Side-chain edits in a nanobody against a DUF1883 domain-containing protein

A loop phenylalanine stood out on the target, a DUF1883 domain-containing protein from Pseudomonadota: the starting nanobody both packed against it and hydrogen-bonded to its backbone. Nothing here was measured, and every verdict on binding was inferred from predicted structures.

Target sequence: MKFLHTREHLEEGDVVVVQCSHQCNVRLTTDTNFSRFKQGGRHEYFGGFYKMLPARIAAPSTGYWNITIDIGGGSATITHSINIIRNS

Starting nanobody: QVQLVESGGGLVQPGGSLRLSCAASGFNFGDTRFNWVRQPPGKGLEWVSGIDPDGDFAVYADSVEGRFTIIRDNDKKMVYLQMTSLKTEDTAVYYCAKDEDGEGRFWGDEYDHEGQGTQVTVSS

In silico complex, binder last:
């Protein structure tokens, strides 16, 4: 499955804001769960499919989080931006 | 309770056509992205197609693009897969699946399905 990915250190309460040219899945995963996602396995994630954009997802805990964007199993050209609103 | 019930499968010759149906209940159908996934004999799940809530954007696996069409009817809460030019390689159990709506915490993957599926067999 094709997806866009960045790994960011977040503090609990930081808000990940994702803009995308299409309605899309946005997932936050730990490193362990990101590995499962890449392997096509079941994994824990925060977020999901966003009918309304931008997507806004609060970091569930302090640590490294993997931010992924996809439109399902297909490959279409999409544009995106990721901003993080830090809770100071 | 979320329910996704697949139907419309059958035995068909290569080059034939079928339309699969998925009846959905127990969640907000109009806000939900749907997928068709399939499991060929002795193999894992394979994503086939997906469609956005409004029906304005559909995506397909390379192996089915140009032959299959995903359709949704929000009034009837139905998702369809119109299959044409069927090949023996399309033989599989076909499942309807939904994506989880955002702003949640979930355990799963995009291949998760709820129903029993519908068998499509393409054979001479």

Numbering runs sequentially along each chain, not by an antibody scheme. The binder's long third loop, CDR3, followed the target from Gly41 to Tyr50, while other binder residues met target Lys51 and the loop from Ile71 to Ala76. Each mutant carried one edit to the incumbent, the best binder design so far.

1. Phenylalanine 106 was changed to leucine. This CDR3 residue had packed against target Tyr45 and paired with its backbone. The edit was expected to reduce affinity sharply. The nanobody could no longer be placed with confidence. Leucine can make the same backbone bond, so the aromatic ring was presumably what was missed.

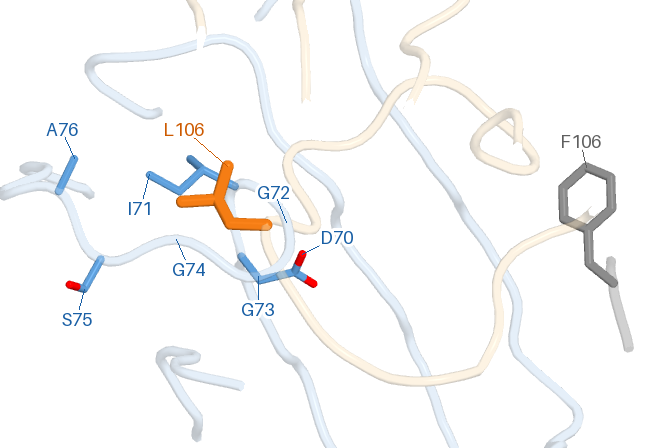
Phenylalanine 106 (gray) to leucine (orange), overlaid on the incumbent's pose, with target Asp70 through Ala76 in blue. Only one of the repeated predictions is pictured each time, with dashes for its possible hydrogen bonds; the text counts only contacts that most of the models share.

2. Tryptophan 107 went to glycine. It had rested on target Arg42, His43 and Glu44, its backbone bonding to Arg42. By the model, the mutant was far less likely to bind. No reliable complex emerged, probably because glycine both removed a broad packing surface and loosened the loop.

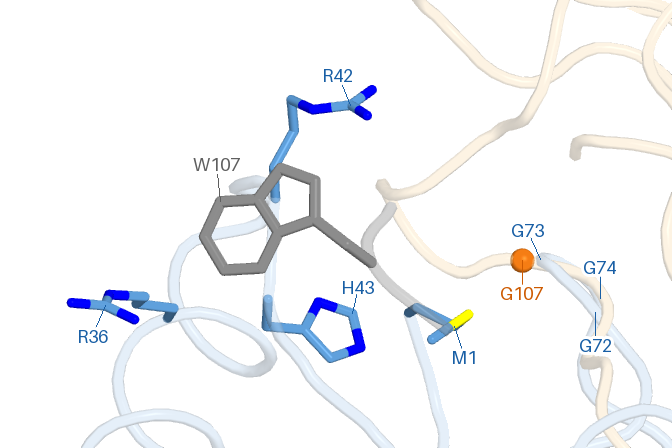
Tryptophan 107 to glycine, overlaid on the incumbent's pose near target Arg36, Arg42 and His43.

3. Glycine 102, whose backbone paired with that of target Phe49, was changed to tryptophan. A large reduction in affinity was expected. The binding orientation became uncertain, suggesting that this part of the loop could not take the bulk or needed backbone angles that favor glycine.

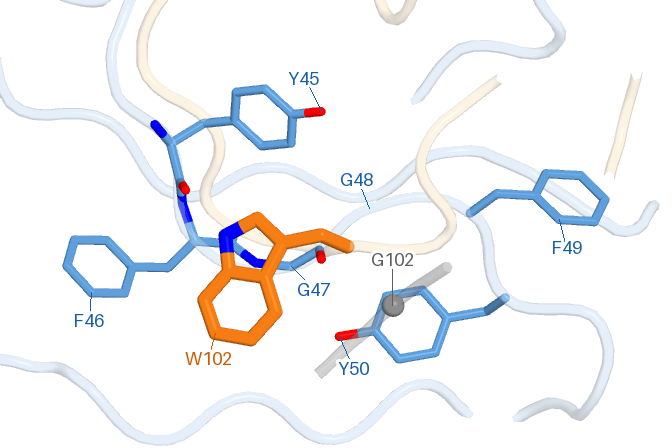
Glycine 102 to tryptophan, superposed on the earlier pose beside target Tyr45 through Tyr50.

4. Phenylalanine 57 went to asparagine in CDR2, where the ring had lain against target His22, Ile71 and Ala76. This was expected to reduce affinity. Asparagine only grazed His22, and a small polar amide was probably poor cover for this largely nonpolar patch.

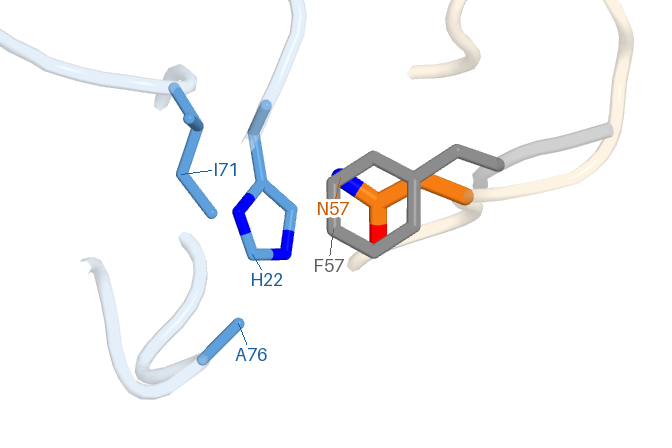
Phenylalanine 57 to asparagine, with target His22, Ile71 and Ala76.

5. Aspartate 112, which formed a salt bridge with target Arg42 from the end of CDR3, was changed to tyrosine. The model made this mutant less likely to bind. Tyrosine found no lasting partner, and new packing between binder Pro53 and target Gln23 apparently did not repay the lost charge pair.

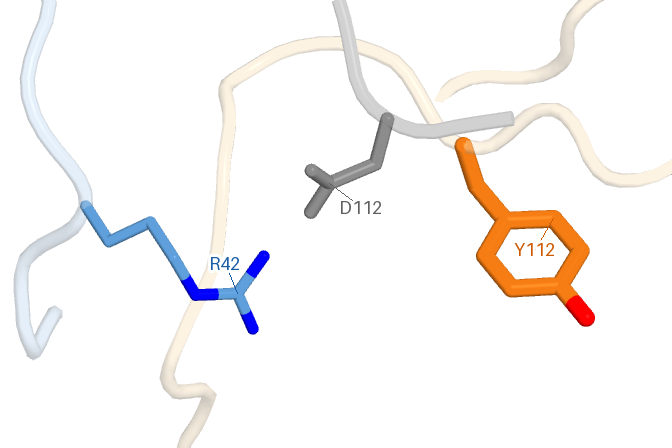
Aspartate 112 to tyrosine, with target Arg42.

6. Arginine 33 was changed to glutamine. From CDR1 it had leaned on target Phe49 and hydrogen-bonded to the backbone of Ile71. Predicted affinity fell steeply. No dependable pose remained, and glutamine may have been too short to serve both target loops.

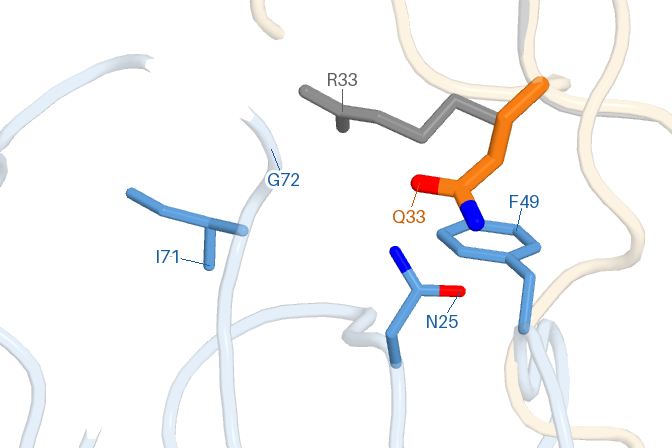
Arginine 33 to glutamine, overlaid on the incumbent's pose with target Asn25, Phe49 and Ile71.

7. Aspartate 31 went to lysine, reversing a CDR1 charge that had packed and formed a salt bridge with target Lys51. Binding became much less likely, by the model. The complex was left uncertain, plausibly because an attraction had become a repulsion between two lysines.

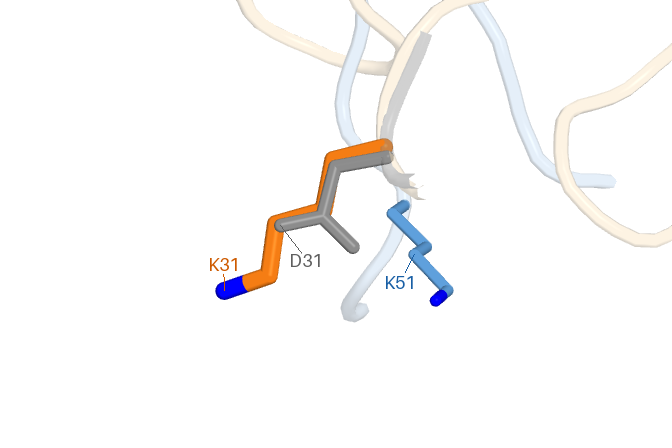
Aspartate 31 to lysine, superposed on the earlier pose beside target Lys51.

8. Aspartate 52, a CDR2 residue that only brushed target Gln23 and Phe49, was changed to threonine. The edit was expected to reduce affinity greatly. The model settled on no convincing arrangement, a loss that such faint contacts did not explain.

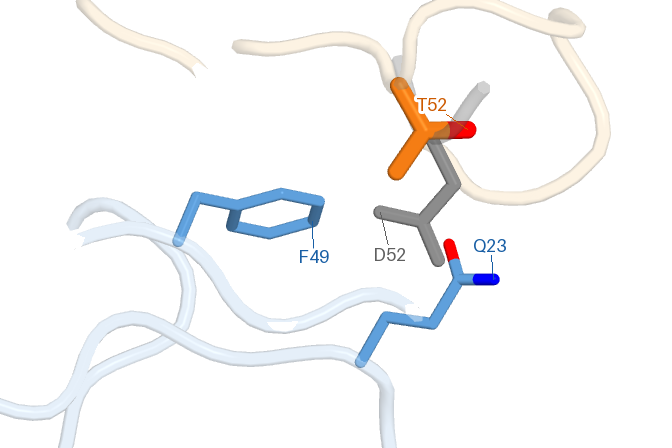
Aspartate 52 to threonine, with target Gln23 and Phe49.

9. Phenylalanine 106 was changed to proline, at the position that packed and paired with target Tyr45. This mutant was far less likely to bind in the model. It had no trustworthy pose. Proline lacks both the aromatic ring and a backbone amide hydrogen, and either loss could have contributed.

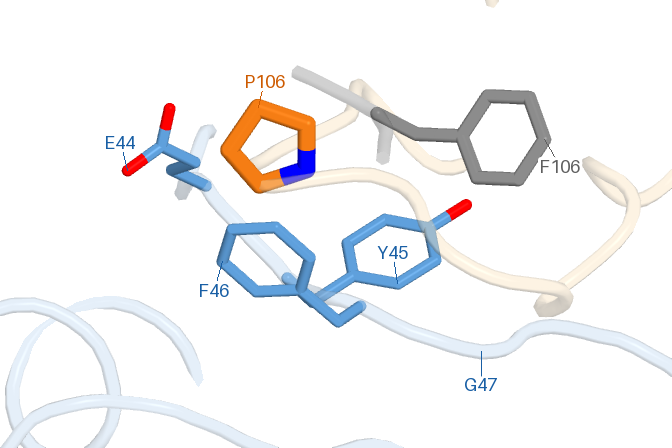
Phenylalanine 106 to proline, overlaid on the incumbent's pose with target Glu44 through Gly47.

10. Glutamate 100 went to isoleucine. Its contact had been a main-chain hydrogen bond with target Phe49. Affinity was expected to drop sharply. Confidence in the placement vanished, which a backbone contact alone did not explain, though a beta-branched residue might have distorted the loop.

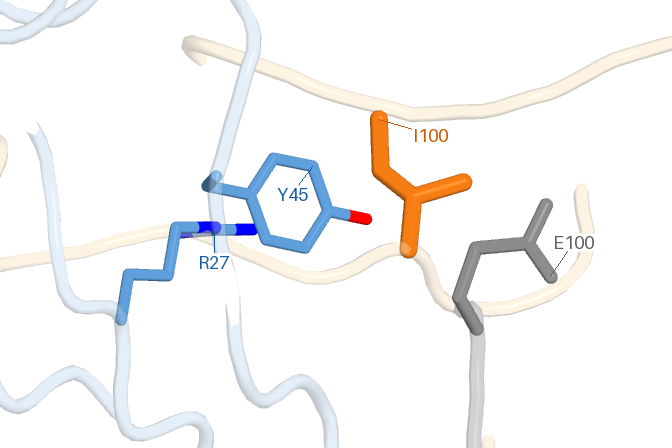
Glutamate 100 to isoleucine, superposed on the earlier pose with target Arg27 and Tyr45.

11. Glutamate 103 was changed to aspartate. It had packed against target Tyr50, with its backbone bonded to Gly47 and Tyr50. The edit was expected to enhance affinity, and this mutant became the incumbent. Aspartate kept those contacts and added a side-chain hydrogen bond to Tyr50, probably because the shorter arm positioned the carboxylate better.

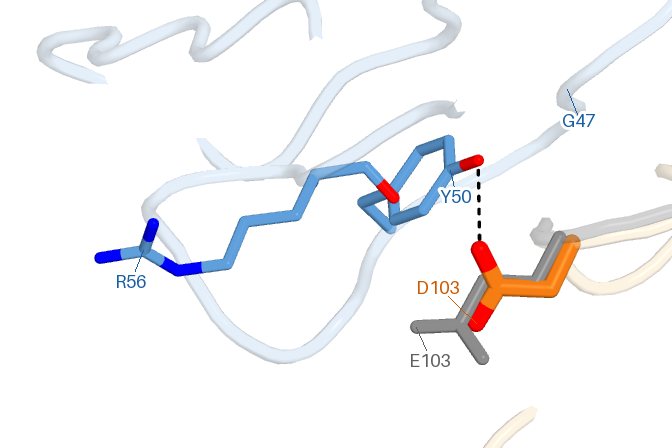
Glutamate 103 to aspartate, with target Gly47, Tyr50 and Arg56.

12. Aspartate 101, in glancing contact with target Gly47 and Phe49, went to isoleucine. By the model, the mutant was far more likely to bind, and it became the incumbent, carrying Asp103 along. Isoleucine itself touched the same residues just as lightly. Elsewhere, binder Arg33 gained packing with target Ile71, and binder Pro53 with target Gln23. Binder Asp31 lost its packing with target Lys51, and binder Asp103 lost its backbone bonds to target Gly47 and Tyr50. These mixed shifts did not clearly explain the gain, but removing a charge from a very acidic loop may have eased internal repulsion or the cost of shedding water.

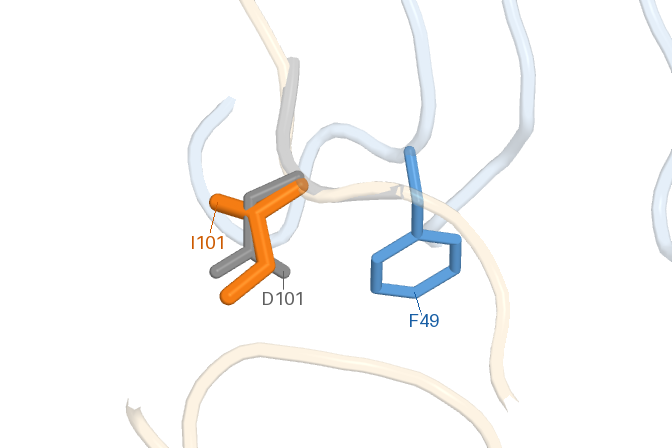
Aspartate 101 to isoleucine, with target Phe49.

13. Arginine 33 was changed to isoleucine. It now packed against target Phe49 and Ile71 and bonded to the backbones of Gln23 and Ile71. A severe reduction in affinity was predicted. As with glutamine, no secure pose was found, suggesting that the site needed arginine's reach and hydrogen-bonding guanidinium group.

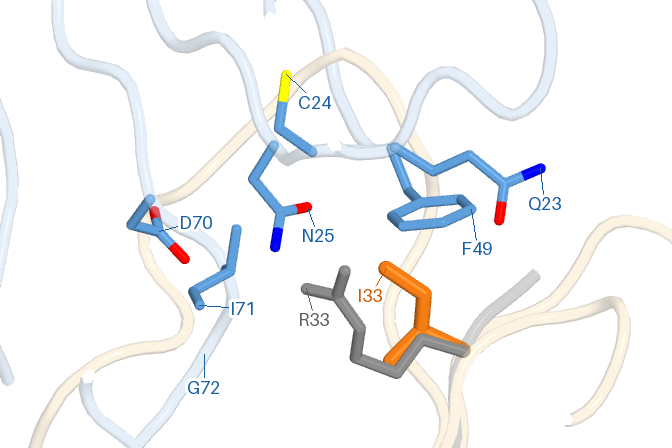
Arginine 33 to isoleucine, overlaid on the incumbent's pose with target Gln23, Phe49 and Ile71.

14. Glycine 108, whose main chain hydrogen-bonded to both the backbone and side chain of target His43, went to asparagine. The model rated binding much less likely. Those bonds disappeared, and asparagine merely skimmed target Arg42, His43 and Tyr45. Adding a side chain probably prevented the close approach to the strand.

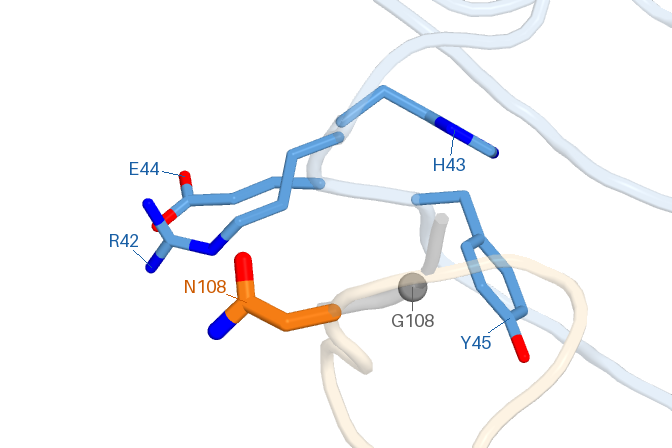
Glycine 108 to asparagine, with target Arg42 through Tyr45.

15. Glycine 104 was changed to alanine. Its backbone had paired with that of target Gly47. The edit was expected to reduce affinity heavily. One methyl group left the complex without a reliable pose, which pointed to tight space or a conformation suited to glycine.

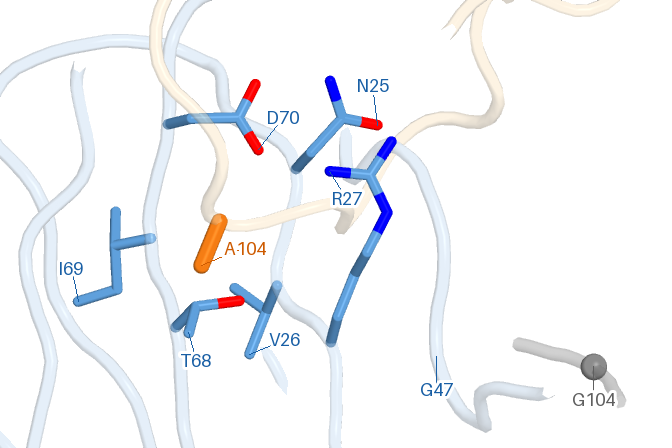
Glycine 104 to alanine, superposed on the earlier pose with target Asn25, Arg27, Gly47 and Asp70.

16. Tyrosine 111, which only just reached target Gly73, went to histidine. Predicted affinity was essentially unchanged, and the incumbent stayed. Histidine made no persistent target contact, consistent with a peripheral position that had little to lose.

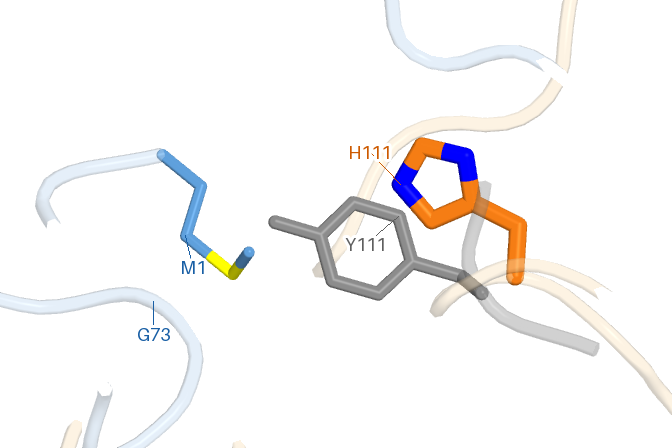
Tyrosine 111 to histidine, with target Met1 and Gly73.

17. Aspartate 31, still in its salt bridge with target Lys51, was changed to threonine. The mutant was far less likely to bind, by the model. Threonine only brushed target Phe49 and Lys51. Binder Asp54 took over the bridge, while binder Pro53 lost its packing with target Gln23. Together with the lysine mutant, this suggested that the acid was needed at position 31 itself.

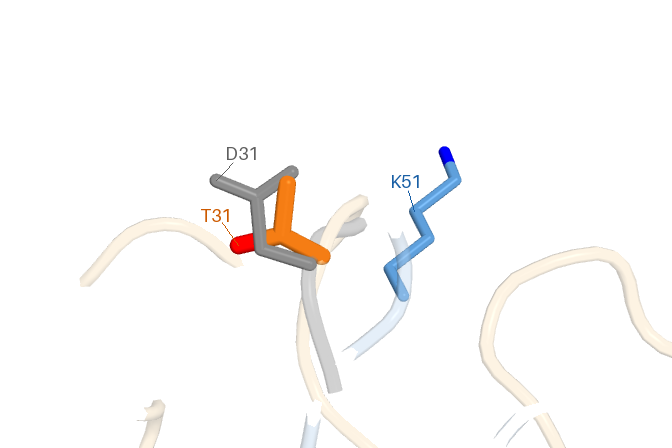
Aspartate 31 to threonine, with target Lys51.

18. Phenylalanine 106, still packed and paired with target Tyr45, went to glutamine. Expected affinity was greatly reduced. Glutamine kept both contacts and added a hydrogen bond to the backbone of target Gly47, but packing was lost between binder Asp103 and target Tyr50, and between binder Asp109 and target Arg42. With leucine and proline also disfavored, the ring seemed to help seat the wider loop.

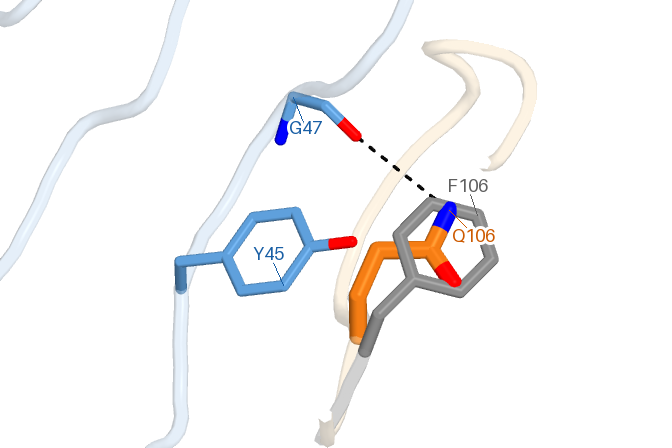
Phenylalanine 106 to glutamine, with target Tyr45 and Gly47.

The best design overall combined glutamate 103 to aspartate with aspartate 101 to isoleucine. Its interface was confidently predicted, and by the model it was far more likely to bind than the starting nanobody.

Final nanobody: QVQLVESGGGLVQPGGSLRLSCAASGFNFGDTRFNWVRQPPGKGLEWVSGIDPDGDFAVYADSVEGRFTIIRDNDKKMVYLQMTSLKTEDTAVYYCAKDEIGDGRFWGDEYDHEGQGTQVTVSS

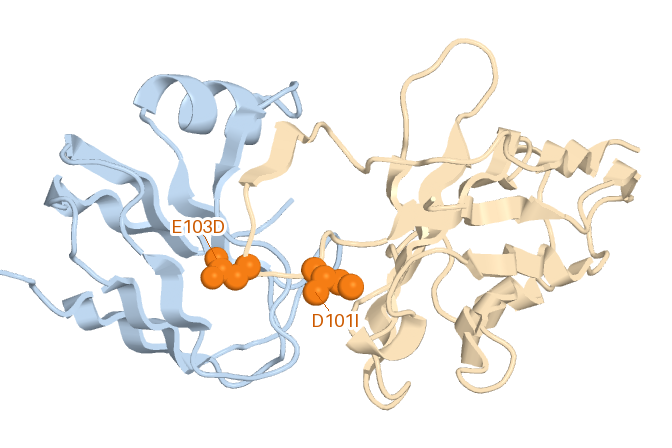
The whole final complex, with the target pale blue, the binder pale orange, and binder Ile101 and Asp103 as orange spheres.

Against this target, the predictions favored a CDR3 that paired backbone to backbone with target His43, Tyr45, Gly47 and Phe49. That loop fared best with glycines at binder positions 102, 104 and 108, aromatic rings at 106 and 107, isoleucine at 101 and the shorter acid at 103, beside target Tyr50. Outside it, they favored binder Arg33 spanning target Phe49 and Ile71, an acid at 31 facing target Lys51, and an aromatic ring at 57 over target His22 and Ile71.

The predictions argued against adding side chains at those glycines, or trading the rings and the arginine for smaller residues. They also argued against stripping acids indiscriminately. Binder Asp52, Glu100 and Asp112 each outperformed the one replacement tried, although the Asp112 salt bridge was not among the final contacts. Of the acids tested, only the one at 101 was predicted to be better replaced by an uncharged side chain.